# Mutational analysis of a minibinder against a DUF86 domain-containing protein

The target is a DUF86 domain-containing protein. Its binding site is a largely helical surface where nonpolar and aromatic side chains lie among charged and polar ones.

Target sequence: MDTTESILTSVKKLLGIDESYTHFDADLIMHINSVFSILGQMGVGPKKGFAISGADEKWSDFLEDDPGRLALVKSYMHLKVRLLFDLPTASSAVDAMNRQISEFEWRLFVAADNAAREGESQNG

The starting design is a 65-residue minibinder of two helices joined by a loop.

Starting sequence: SSELKRQLELVREELEYVRATVDAIEAGEVGVESGVKFLSFQLGRIRMELVRAVEEEVRRRRAAQ

Backbone model:
Amino acid sequence: MDTTESILTSVKKLLGIDESYTHFDADLIMHINSVFSILGQMGVGPKKGFAISGADEKWSDFLEDDPGRLALVKSYMHLKVRLLFDLPTASSAVDAMNRQISEFEWRLFVAADNAAREGESQNG
Amino acid sequence: SSELKRQLELVREELEYVRATVDAIEAGEVGVESGVKFLSFQLGRIRMELVRAVEEEVRRRRAAQ
Repeated sequence: MDTTESILTSVKKLLGIDESYTHFDADLIMHINSVFSILGQMGVGPKKGFAISGADEKWSDFLEDDPGRLALVKSYMHLKVRLLFDLPTASSAVDAMNRQISEFEWRLFVAADNAAREGESQNG
Repeated sequence: SSELKRQLELVREELEYVRATVDAIEAGEVGVESGVKFLSFQLGRIRMELVRAVEEEVRRRRAAQ
């Protein structure tokens, strides 16, 4: 994935919203930031927390040059924001998304814990 | 109802992730503090899903009256 791409632009593309159409930006930013708060609870991202205020923040600002983990974060972000912003009408589709969310959360948690422990070993 | 059964099946699957987190903490594969925080997050979501499932079942039973 392109880790220098705008977070807001990425999410708009995944939702099928043209980059130049800013009508939903405030609502999307609110949802995106709620997901960054959840990621922080799981230990993913900066210890101080992370939030965006517009289109300038990039995926690499959230996690330093880790395209594998950022691809997983991006996929997780898409699922969570879709449920908040544009809930599917079919309950089976919502169930499938929730199953993927649980799997991604577990994978993200384990990866974040491993990275933190590897950082401690490198420093120690 | 078939909808409640579906919702409970989702909860069952999520409980398997809770078990995996507990096992990882006990085995020393993840840190205790981070693992307990993640368990709290996992359990919070499951609780909210169960509350929603009950509310929807009550609504369905009232509509059938």

All structures and binding outcomes here come from prediction, not experiment. Each variant is compared with the baseline, the best design up to that point. Mutations always refer to the binder.

## 1. L10P and F38W

L10, in helix 1, rests against target N98, while F38, in helix 2, sits among target M42, E105, W106 and F109. The predicted effect is strongly negative, leaving no reliable binding mode. Proline may disrupt the helix and tryptophan may crowd the site, but their effects cannot be separated.

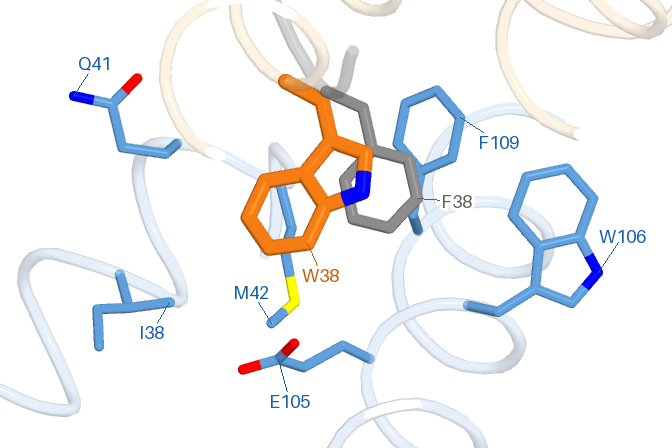
F38W near target M42, W106 and F109, with the old side chain gray, the new one orange and target residues blue. The close-ups each come from a single predicted structure, whose polar contacts are dashed; the description keeps to bonds found in a majority of the models.

## 2. E14S and S34E

E14, in helix 1, grazes target S102, and S34, in helix 2, hydrogen-bonds to target D113. This variant is predicted to bind more weakly, and its placement is uncertain. Glutamate may be repelled by D113, although E14S could also contribute.

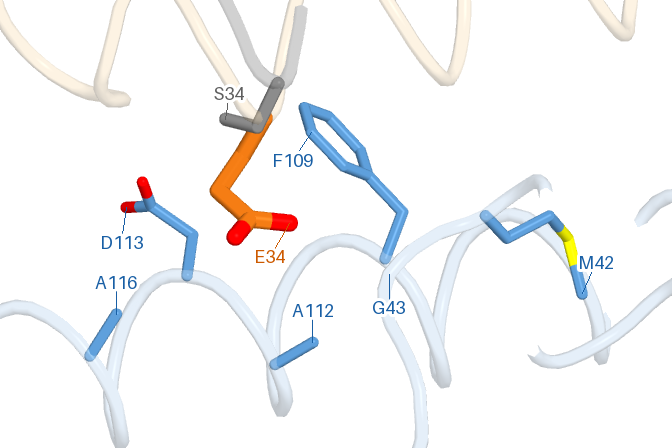
S34E near target F109, D113 and A116.

## 3. Y17F and F41R

Y17, in helix 1, lies against target S102, E103 and W106; F41, in helix 2, covers target I38, M42 and E105. The modelled interface deteriorates sharply, with no dependable arrangement. Losing the tyrosine hydroxyl may matter, as may placing a charge against nonpolar I38 and M42.

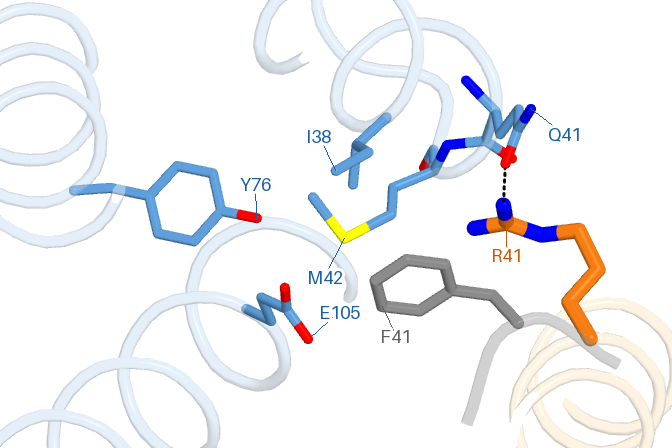
F41R near target I38, M42 and E105.

## 4. F38I

Only F38 changes, the ring that contacts target M42, E105, W106 and F109. Predicted binding is much weaker, and the binder has no well-defined position. Isoleucine is also hydrophobic, so the site probably needs the reach and flat shape of phenylalanine.

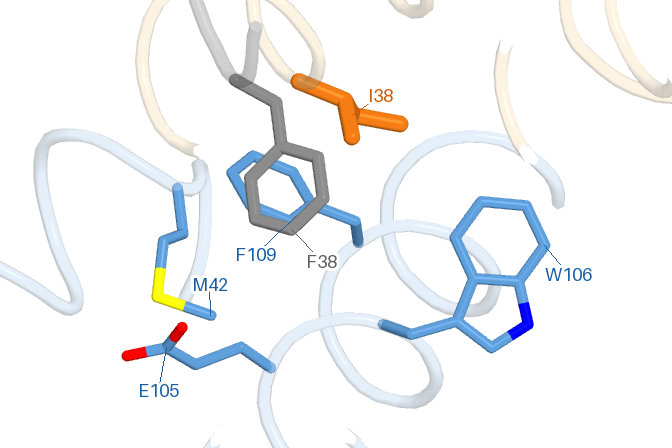
F38I near target M42, E105, W106 and F109.

## 5. L10I and F38H

L10 adjoins target N98, and F38 occupies the patch around target W106. The predicted effect is negative. I10 contacts target D95 and R99 instead, while H38 keeps M42 and F109 but loses E105 and W106. A smaller, more polar ring may fill the patch incompletely, though L10I could share the cost.

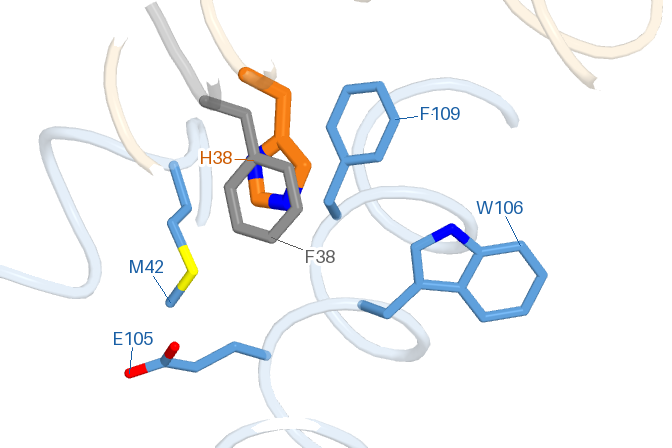
F38H near target M42, W106 and F109.

## 6. S34Q and F41M

S34 forms the hydrogen bond to target D113, and F41 lies over target I38 and M42. The modelled interface deteriorates, and no trustworthy complex emerges. Glutamine may be too long for that bond, or flexible methionine a poor substitute for a rigid ring.

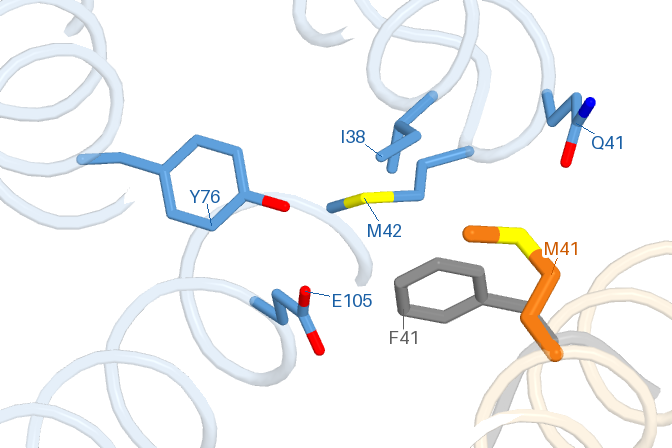
F41M near target I38, M42 and E105.

## 7. E13Y and E14R

In helix 1, E13 forms a salt bridge with target R99, and E14 only brushes target S102. The variant is predicted to bind more tightly and becomes the baseline. Y13 lies against R99 and S102, and R14 hydrogen-bonds to S102. Together, these contacts apparently outweigh the loss of the salt bridge and of hydrogen bonds from binder R6 to target S91 and binder R45 to S102.

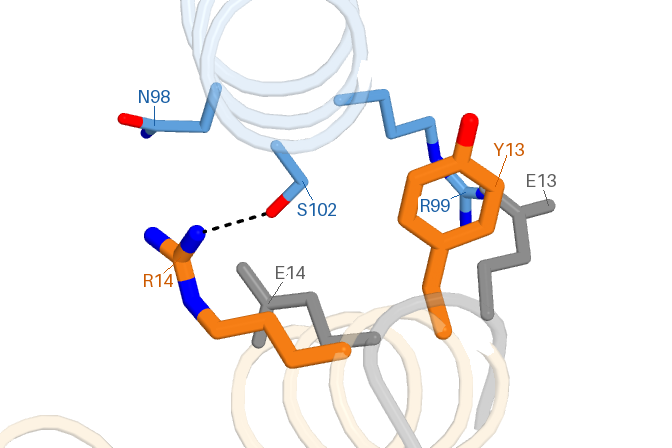
E13Y and E14R near target N98, R99 and S102.

## 8. T21F and E29Q

T21, in helix 1, lies at the fringe of target W106 and F109; E29, in the loop, hydrogen-bonds through its backbone to target R117. The predicted effect is strongly negative, and the docking becomes unreliable. Phenylalanine may not fit, or removing the negative charge near R117 may be costly.

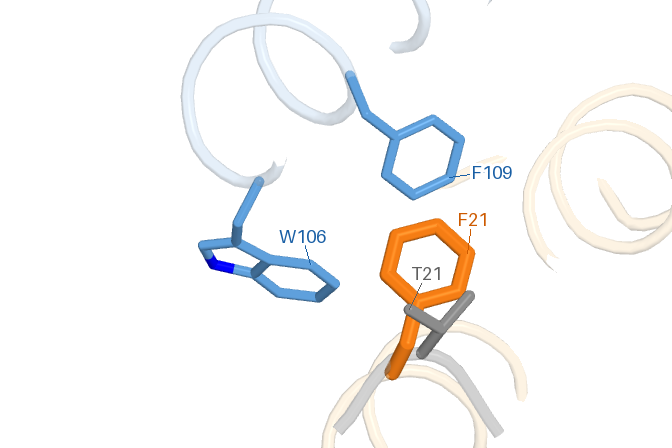
T21F near target W106 and F109, with the variant superimposed on the earlier design's pose.

## 9. Y13K and R14Y

Y13 rests on target R99 and S102, and R14 hydrogen-bonds to S102. Much weaker binding is predicted. K13 hardly reaches R99, and Y14 makes only marginal contact with S102. Both interactions are largely gone, and lysine may also be repelled by R99.

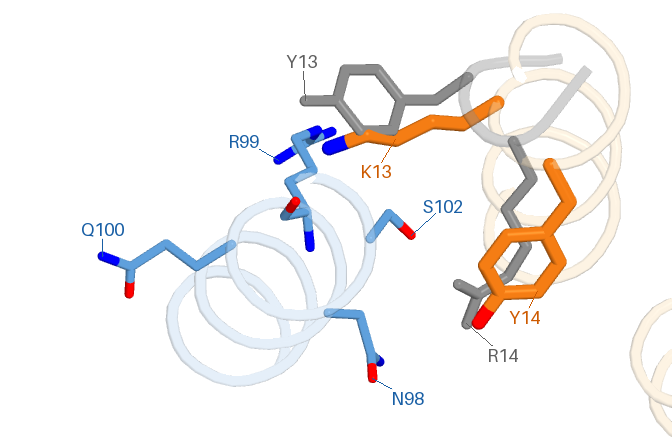
Y13K and R14Y near target N98, R99 and S102.

## 10. E9R and F38E

E9, in helix 1, pairs with the charge of target R99, while F38 contacts target M42, E105, W106 and F109. The modelled interface deteriorates severely, with no credible placement. Both mutations bring like charges together, and glutamate probably also suits the nonpolar patch poorly.

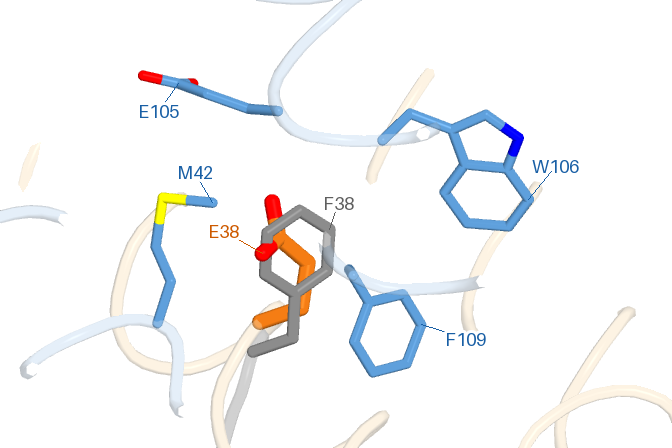
F38E near target M42, E105, W106 and F109, with the variant overlaid on the earlier design's pose.

## 11. A20M

A20, in helix 1, presents a methyl group to target W106. The predicted effect is positive, and the mutation is carried forward. M20 contacts the same tryptophan, plausibly covering more of its ring. Binder R14 also gains a hydrogen bond to the backbone of target N98.

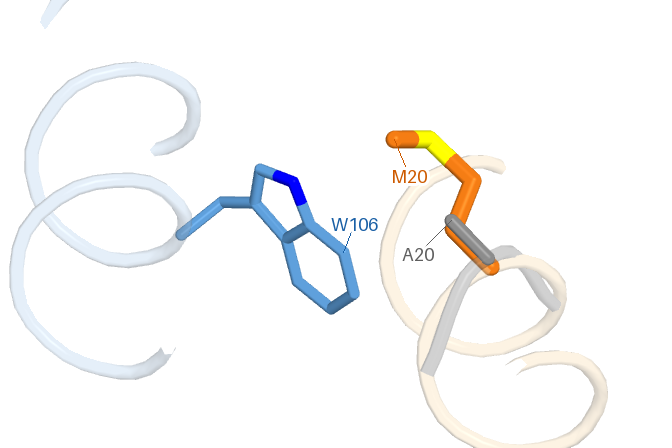
A20M beside target W106.

## 12. Y13D and S34E

Y13 leans on target R99, and S34 hydrogen-bonds to target D113. The variant is predicted to bind more weakly. D13 scarcely meets R99 despite its complementary charge, and E34 touches D113 and target A116 without the hydrogen bond. Binder R14 trades its bonds to target N98 and S102 for a salt bridge with target E105. Any of these losses could be responsible.

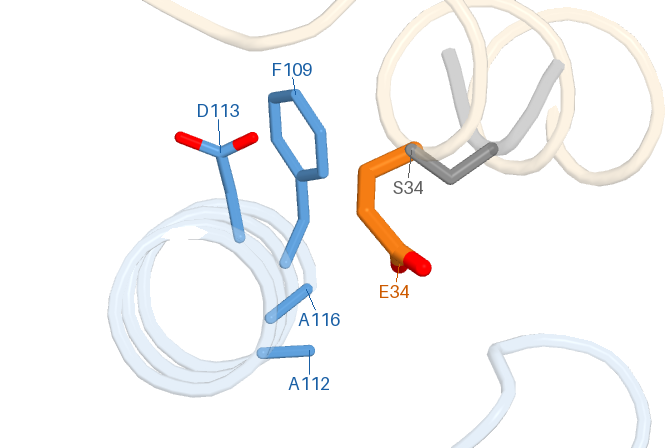
S34E near target F109, D113 and A116.

## 13. E9Y and A24R

Within helix 1, E9 now only skims target R99, and A24 is at the edge of target W106. The modelled interface deteriorates. Y9 remains peripheral, while R24 reaches W106. Binder R14 again switches to target E105, and binder R6 leaves target S91, suggesting that the added contact comes with an unfavorable shift of the helix.

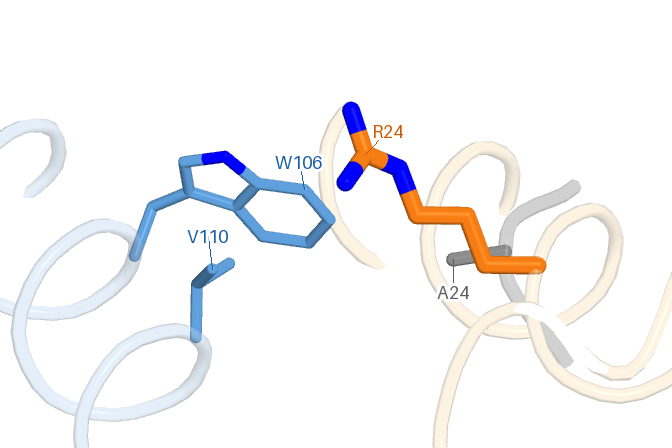
A24R near target W106 and V110.

## 14. Y13F and V30K

Y13 contacts target R99, and the loop residue V30 sits on target F109 and D113. The predicted effect is negative. F13 touches R99 and target S102, and K30 adds target V110 to the valine's partners. However, the R14 switch and the loss of the R6 contact with S91 recur, which may outweigh these gains.

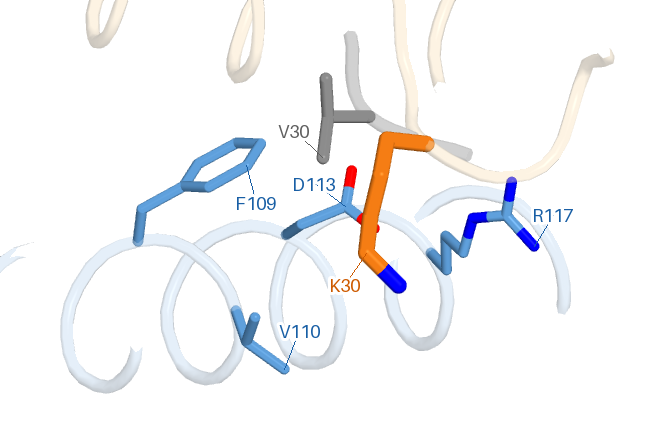
V30K near target F109, V110 and D113.

## 15. F38K and F41Y

F38 and F41 lie on neighboring turns of helix 2 and share target M42 and E105. Predicted binding is far weaker, and no convincing complex forms. Lysine probably cannot replace the ring's nonpolar packing, which leaves the effect of tyrosine unresolved.

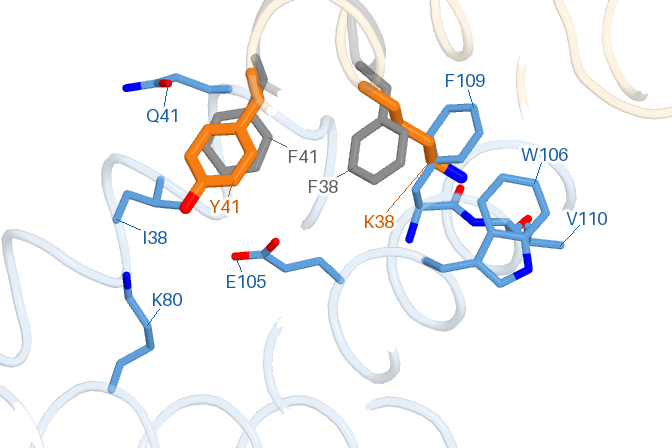
F38K and F41Y near target I38, E105, W106 and F109, with the variant placed on the earlier design's pose.

## 16. G28Q and V30I

In the loop, G28 makes slight contact with target R117, and V30 meets target F109 and D113. The modelled interface deteriorates. Both new residues keep the same contacts, while binder S34 gains F109 and binder F41 loses target M42. That loss may matter, or the loop may need glycine's flexibility.

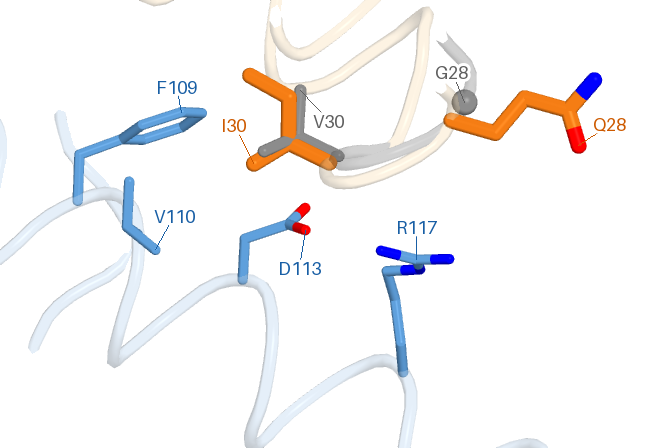
G28Q and V30I near target F109, D113 and R117.

## 17. V11I and V58L

Neither V11, in helix 1, nor V58, in helix 2, consistently touches the target. The variant is predicted to bind more tightly and becomes the baseline. The new residues also lack stable target contacts, but binder L10 gains target R99 and binder K37 gains target G43. The benefit is presumably indirect, perhaps through packing within the binder.

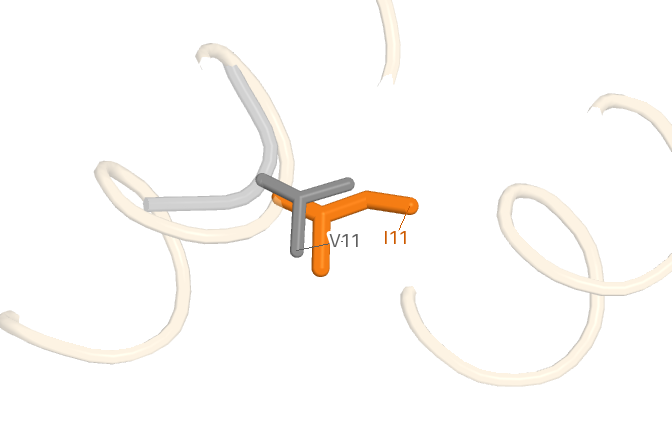
V11I, with no target residue close enough to be shown.

## What the predictions favor

The best design carries V11I, E13Y, E14R, A20M and V58L. Its interface is modelled with confidence, and it is predicted to bind much more tightly than the starting design.

Final sequence: SSELKRQLELIRYRLEYVRMTVDAIEAGEVGVESGVKFLSFQLGRIRMELVRAVEEELRRRRAAQ

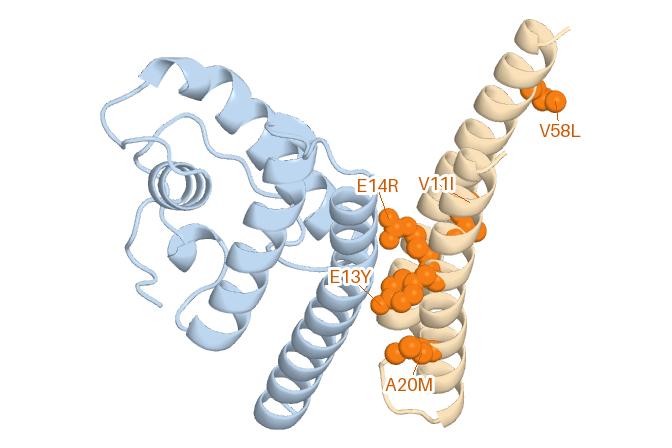
The final complex, with the target pale blue, the binder pale orange and side chains that differ from the start as orange spheres.

The predictions favor a hydrophobic center: binder F38 against target M42, W106 and F109, F41 over target I38 and M42, and Y17 and M20 on W106. Phenylalanine at 38 and methionine rather than alanine at 20 have the most direct support, since these positions were also mutated alone.

Around this center, the favored binder places tyrosine at 13 against target R99 and arginine at 14, hydrogen-bonded to target N98 and S102. Binder L10 packs against N98 and R99, while R6 and R45 pair with target D95 and E105. At the loop end, it keeps a compact valine at 30, serine at 34 bonded to target D113, and backbone hydrogen bonds to D113 and R117.

The predictions argue against replacing F38 or F41, lengthening S34, placing like charges together, or adding contacts at the expense of R14's hydrogen bonds. Most of this evidence comes from paired mutations, so the individual preferences remain provisional.